Editing a nanobody against a Holophaga monooxygenase

An aspartate stands out at this site on the antibiotic biosynthesis monooxygenase from Holophaga, a negative charge amid leucine, alanine and proline in a loop between a helix and a strand. All structures and binding effects here are model predictions, and experiments might show otherwise.

Target: MIAIVANLHARPGEAPGLEAALRTMVRESCQEPGTLAYGFCREGDAFVVTEYYADESACKAHSEGPALKAFFGKAAPLLADAPVIFQAPLVDGFGFGAPKAH

Starting nanobody: QVQLVESGGGLVQAGGSLRLSCAASGSTISKYTMGWYRQAPGKERELVAAIISIIDFPYYADSVKGRFTISRDNAKNTVYLQMNSLKPEDTAVYYCAASDGARRRRYWGQGTQVTVSS

In silico complex, binder last:
Amino acid sequence: MIAIVANLHARPGEAPGLEAALRTMVRESCQEPGTLAYGFCREGDAFVVTEYYADESACKAHSEGPALKAFFGKAAPLLADAPVIFQAPLVDGFGFGAPKAH
Amino acid sequence: QVQLVESGGGLVQAGGSLRLSCAASGSTISKYTMGWYRQAPGKERELVAAIISIIDFPYYADSVKGRFTISRDNAKNTVYLQMNSLKPEDTAVYYCAASDGARRRRYWGQGTQVTVSS
């Protein structure tokens, strides 16, 4: 299982648009078989995305997939800076086997 | 801890091309979001292009999309910026940056000057 934490920062006044793009990303990621969980938080212009994948193959399928490409097409002009990612194998956790609902 | 050294800047005529290189040492670049930033005189530093760590996904500012290409060579621990169809507005100091999400730090190179004459 692979975990990702992504940090995004919206330009002033652009946070609502970035939130809308991330809501679309949540719906699209829900359709990906190997994506176990995908969610985000917002505080002002700061966004944190938390992601969990079954394995490296599932993570690669998401990173090369159309949903992520479409997201960056919409989000690029809204970002104050490049996204910054932390990815690692999950050491321990629970709650990742639940059925998706979107 | 990672050190970044830019090269490949210079003087070029409008419509010309340049390729910038960013050689990294002290750490592998694959774990960082690698970016190119530029700063013109009297202006704020701006993001030009980035390769997002791990997913190797390129991201471009609208002003350079279709003209600039960012790439990464992990074997050489080097990031490139291919700049085509250069304009006088592209004149700036170009900086390479490595962003470490685990340590919440950004490391900068010293910059390389790009000057586009009309």

Numbering is sequential along each chain, not by an antibody scheme, and edits always belong to the binder. Initially, binder Y37 and R106 engage that aspartate, target D81. CDR2 covers the target's helical patch around F72, while CDR1 and CDR3 meet its P83 to F86 stretch.

1. With S53I and F57Y in CDR2, the predicted complex seems more tightly bound. Position 53 has no steady contact before or after. The aromatic ring at 57 keeps target F72 but leaves K69, and binder T33 gains target V84. These contacts do not clearly explain the gain. Both edits are carried forward.

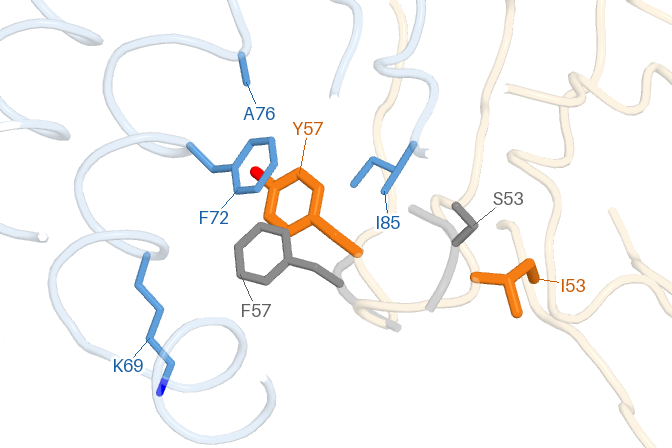
F57Y and S53I near target K69, F72, A76 and I85, with old side chains gray, new ones orange and target residues blue. Each close-up shows one of several predicted models, with close polar atoms joined by dashes; the text counts only contacts that most of the models share.

2. The CDR2 pair I52K and Y57W seems to hurt predicted binding greatly. No reliable pose emerges. I52 had rested on target F72, P83 and I85, a nonpolar surface likely to suit lysine poorly, though the larger ring at 57 may contribute. Both are dropped.

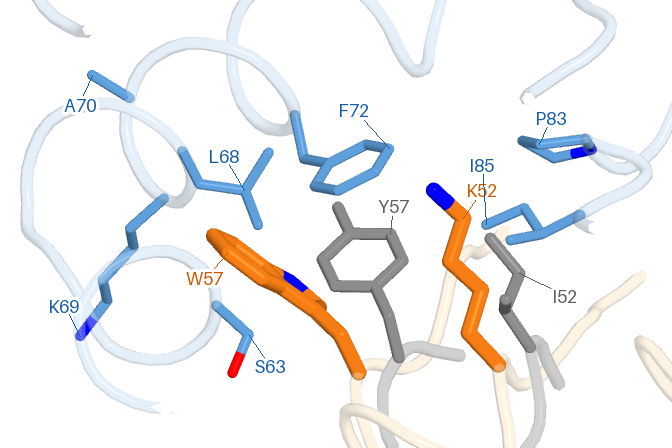
Y57W and I52K near target L68, K69, F72, P83 and I85.

3. It would seem that A50M in CDR2 leaves predicted affinity much lower. Alanine only grazes target A82, whereas methionine presses on A82 and P83, and binder T33 loses target V84. The longer chain may lack room in this arrangement, and alanine stays.

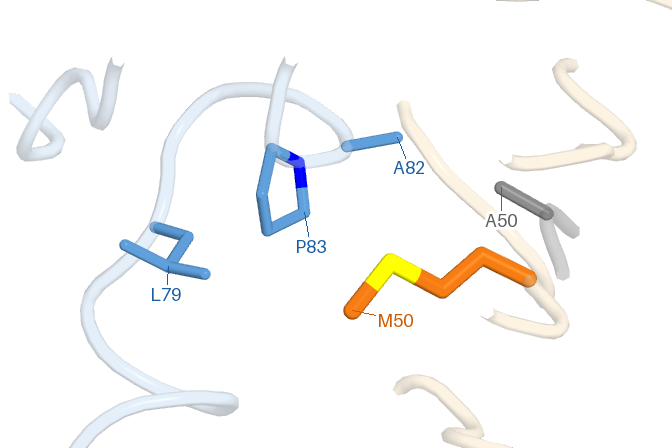
A50M near target L79, A82 and P83.

4. With T33V in CDR1 and Y59G in CDR2, the modelled complex seems far more tightly bound. Both positions surrender hydrogen bonds to the target backbone. Valine lies against target P83 and I85, while glycine only brushes F72 and A76. The pose shifts, bringing binder Y37, L47 and A50 into new contacts with the target's A80 to A82 loop. Removing the ring may permit this reseating, but the edits share the credit, and both are kept.

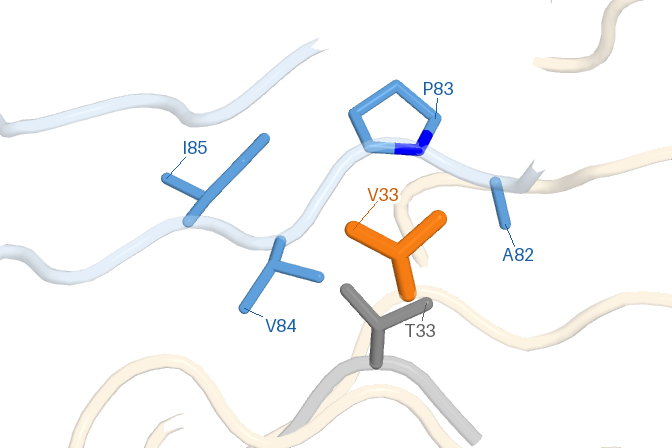
T33V near target A82, P83, V84 and I85.

5. The CDR3 edit S99L seems very harmful to predicted binding. Serine sits lightly against target A82, P83 and V84, and leucine yields no dependable pose. The space is probably too tight, so serine remains.

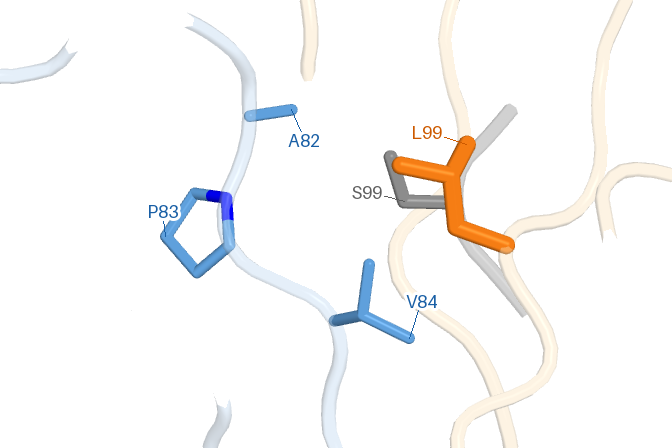
S99L near target A82, P83 and V84.

6. Together, G59L in CDR2 and G101P in CDR3 appear to leave predicted affinity lower. Replacing barely engaged glycines, leucine meets target F72, A76 and P83, and proline meets I85 and F86. However, binder Y37, Y57 and A102 lose packing, suggesting that the added bulk displaces neighbors. Neither is kept.

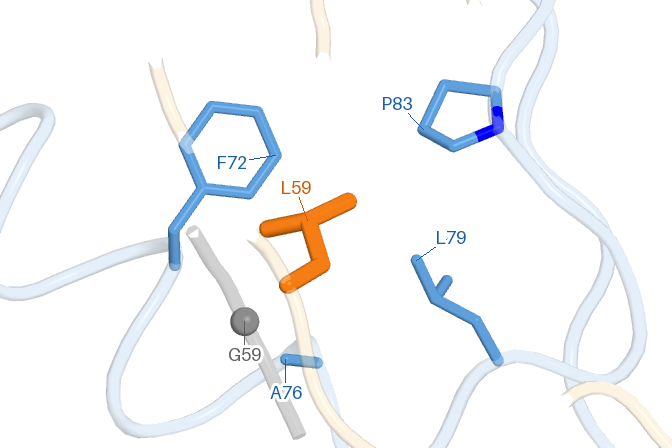
G59L near target F72, A76, L79 and P83.

7. With R104I and R106Y in CDR3, the computed complex seems much more loosely bound. Position 104 is marginal either way. Tyrosine at 106 keeps the hydrogen bond to the target's A82 backbone and adds V84, but cannot replace arginine's salt bridge to D81. That loss is the likelier cause, and both arginines stay.

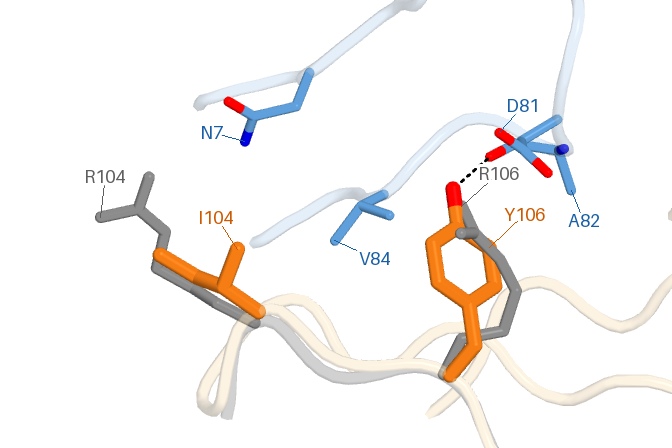
R106Y and R104I near target N7, D81, A82 and V84.

8. Combining G59Y in CDR2 with R105K in CDR3 seems to hurt predicted binding severely. The mutant has no trustworthy pose. R105 had no steady contact, so suspicion falls on the returning ring, which may crowd target F72 and A76 now that the binder has shifted. Both are discarded.

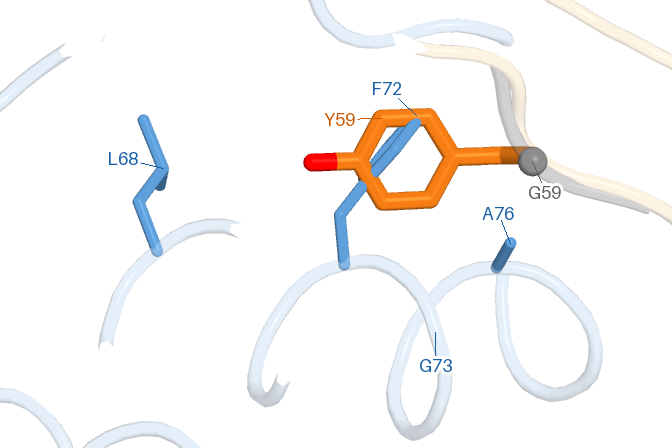
G59Y, laid onto the earlier design's pose, near target L68, F72, G73 and A76.

9. It would seem that D100R in CDR3 leaves modelled affinity far lower. Both side chains merely skim the target strand near V84. Binder S99 and G101 gain hydrogen bonds to the target backbone, while A102 loses target F86. The contacts hardly explain so large a drop. Aspartate is retained.

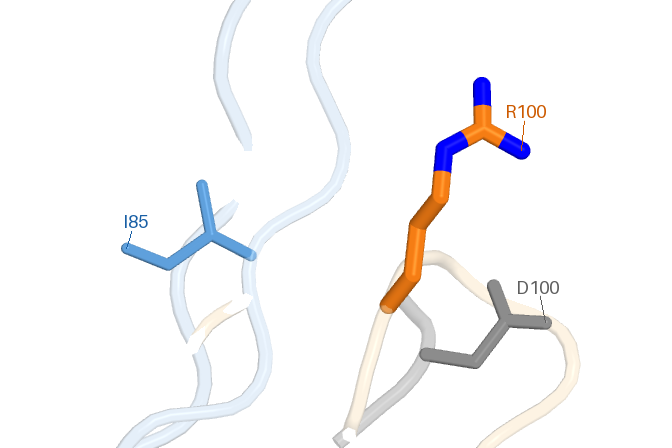
D100R near target I85.

10. With A50G in CDR2 and R106A in CDR3, the predicted complex seems far more loosely bound. No convincing pose is found. The edits remove a methyl group on target A82 and the salt bridge to D81, plausibly weakening the hold on that loop twice over. Neither survives.

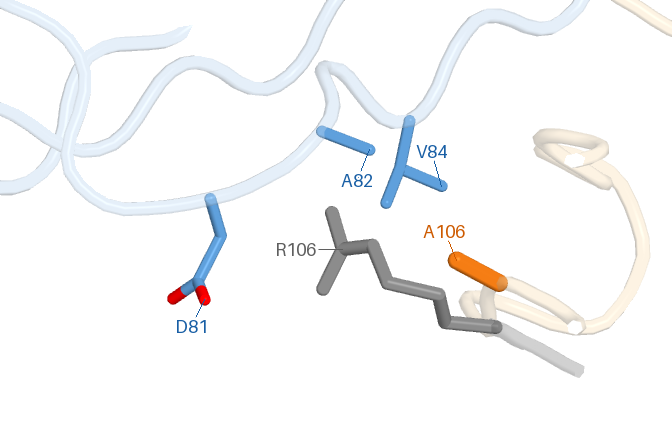
R106A near target D81, A82 and V84.

11. Pairing V33T in CDR1 with G101A in CDR3 seems very damaging to predicted binding. Threonine regains its hydrogen bond to the target's P83 backbone but gives up I85. Alanine presses on target V84, I85 and F86, which glycine only grazed. Lost nonpolar contact or crowding could be responsible, and both edits are dropped.

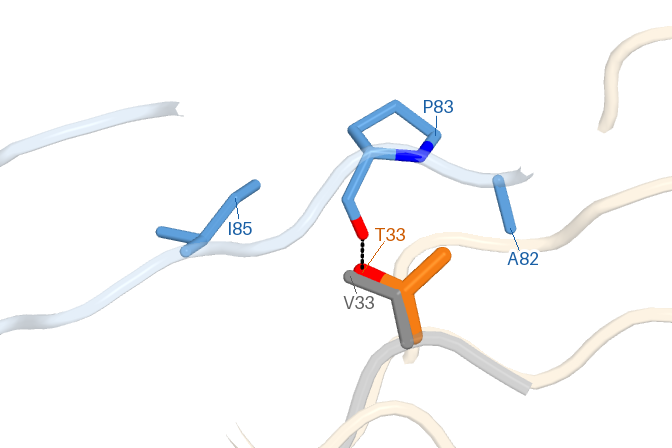
V33T near target A82, P83 and I85.

12. It would seem that G59F in CDR2 leaves computed affinity much lower. The ring lands on target F72, A76 and P83, but the pose shifts, and binder Y37, L47 and A50 lose the loop contacts gained in mutant 4. This single edit suggests that bulk here obstructs the preferred seating. Glycine stays.

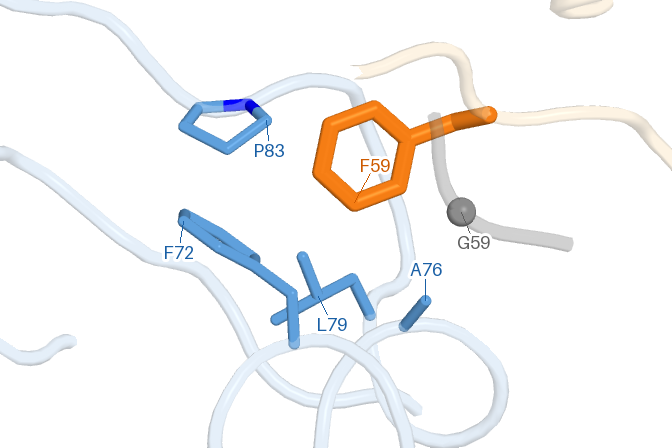
G59F near target F72, A76, L79 and P83.

13. With G101D in CDR3, the modelled complex seems much more loosely bound. Where glycine barely met the strand, aspartate sets a charge against nonpolar target I85 and F86. Since proline and alanine also appear in losing mutants, glycine's small size or flexibility may matter beyond charge. The edit is rejected.

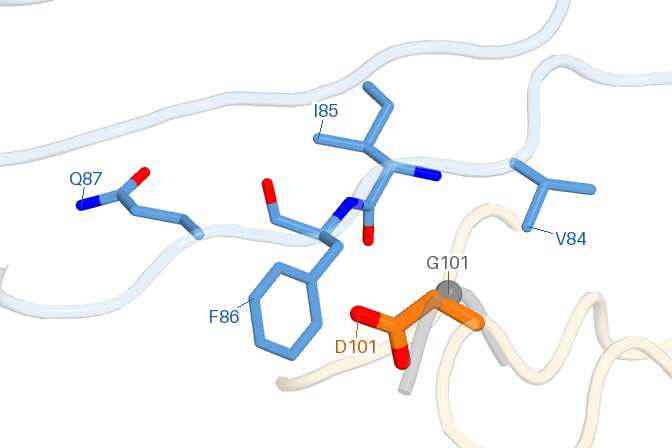
G101D near target V84, I85, F86 and Q87.

14. The CDR2 edit A50M, now alongside V33 and G59, seems to help predicted binding. Alanine touched only target A82, whereas methionine also reaches F72, A76 and L79. Binder Y59 occupied A76 and L79 in mutant 3, so its removal probably frees this nonpolar hollow. The same edit can thus fare differently as its neighbors change. This becomes the best design so far.

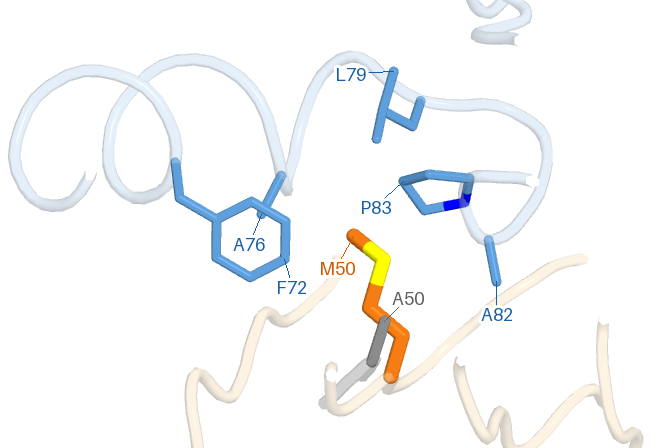
A50M near target F72, A76, L79, A82 and P83.

15. Together, S99T and R106Y in CDR3 appear to leave predicted affinity lower. Threonine keeps target V84 and adds a hydrogen bond to the P83 backbone. Yet target D81 loses both its salt bridge and its hydrogen bond from binder Y37, which likely outweighs that addition. Neither edit is adopted.

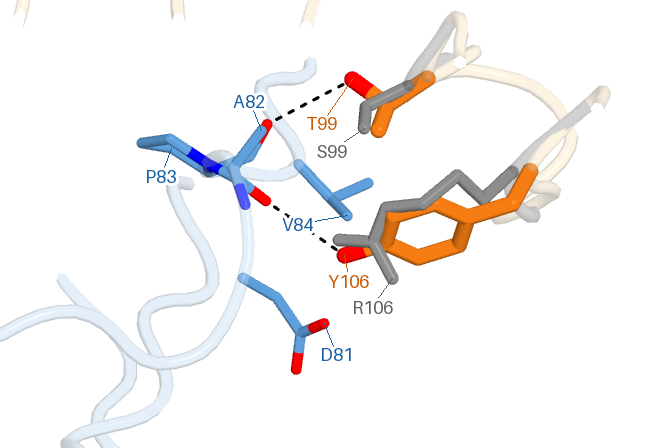
R106Y and S99T near target D81, A82, P83 and V84.

16. With I55T in CDR2 and A102L in CDR3, the computed complex seems more loosely bound. Threonine settles on target S63, which isoleucine only brushed, and leucine rests on F86 as alanine did. The contacts offer no clear reason for the decline. Both are set aside.

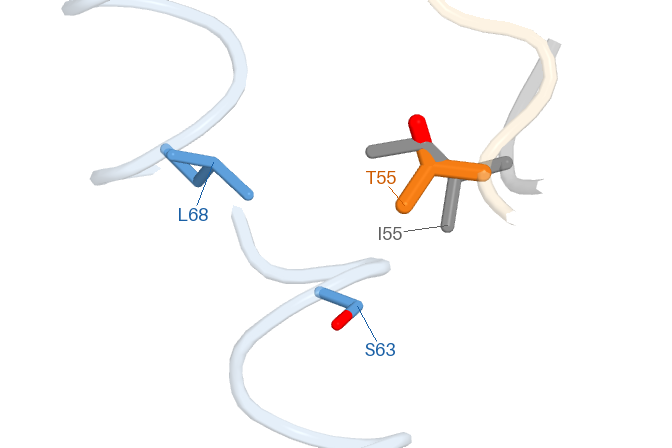
I55T near target S63 and L68.

17. The CDR3 pair D100I and R106G seems to hurt predicted binding greatly. Position 100 remains peripheral, but glycine abandons all of arginine's contacts with target D81 and A82, and binder Y37 again loses its hydrogen bond to D81. Stripping the aspartate of its partners probably costs most. Both edits are dropped.

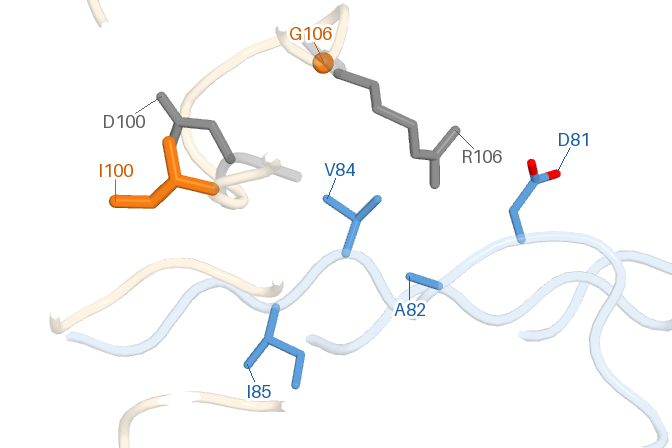
R106G and D100I near target D81, A82, V84 and I85.

18. It would seem that S99F and G101F in CDR3 leave modelled affinity far lower. Replacing two small residues, the rings spread over target A82, V84 and F86, while binder V33 loses target A82 and binder A102 loses target F86. Crowding along the strand is a reasonable inference. Neither is kept.

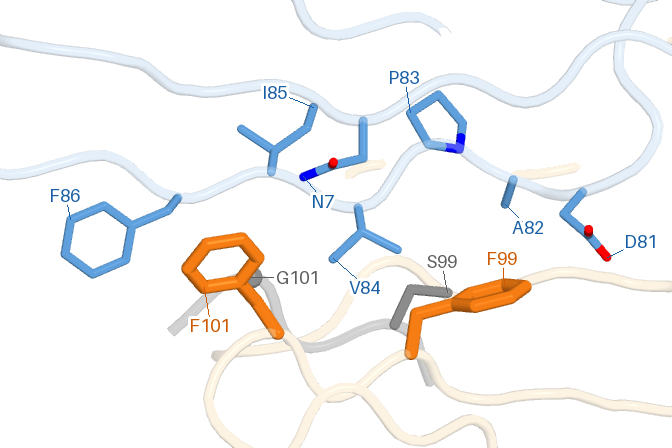
G101F and S99F near target A82, P83, V84, I85 and F86.

The best design overall is mutant 14, carrying T33V, A50M, S53I, F57Y and Y59G. It is predicted to bind far better than the start, with a confidently modelled interface.

Final nanobody: QVQLVESGGGLVQAGGSLRLSCAASGSTISKYVMGWYRQAPGKERELVAMIIIIIDYPGYADSVKGRFTISRDNAKNTVYLQMNSLKPEDTAVYYCAASDGARRRRYWGQGTQVTVSS

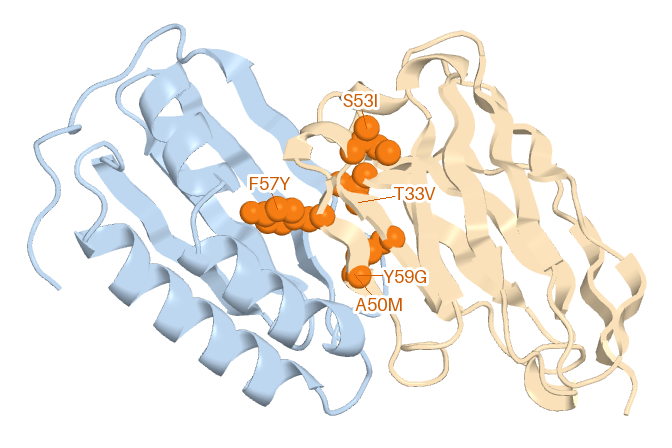
The final complex, with the target pale blue, the binder pale orange and side chains that differ from the start as orange spheres.

For this target, the predictions favor polar partners for D81: a salt bridge from binder R106 and a hydrogen bond from framework Y37, with framework L47 packed alongside. Every mutant replacing R106 fares worse, although each carries a second edit. On the nonpolar surface formed by target F72, A76, L79, P83 and I85, they favor binder V33, M50 and I52, with aromatic Y57 against the helix and glycine at 59 apparently making room. Along target V84 to F86, they favor small binder residues, namely S99, G101 and A102, and D100 is best left in place. They weigh against bulk at binder positions 59, 99 and 101, charge against the nonpolar surface, and extra contacts that cost the hold on the target's aspartate loop.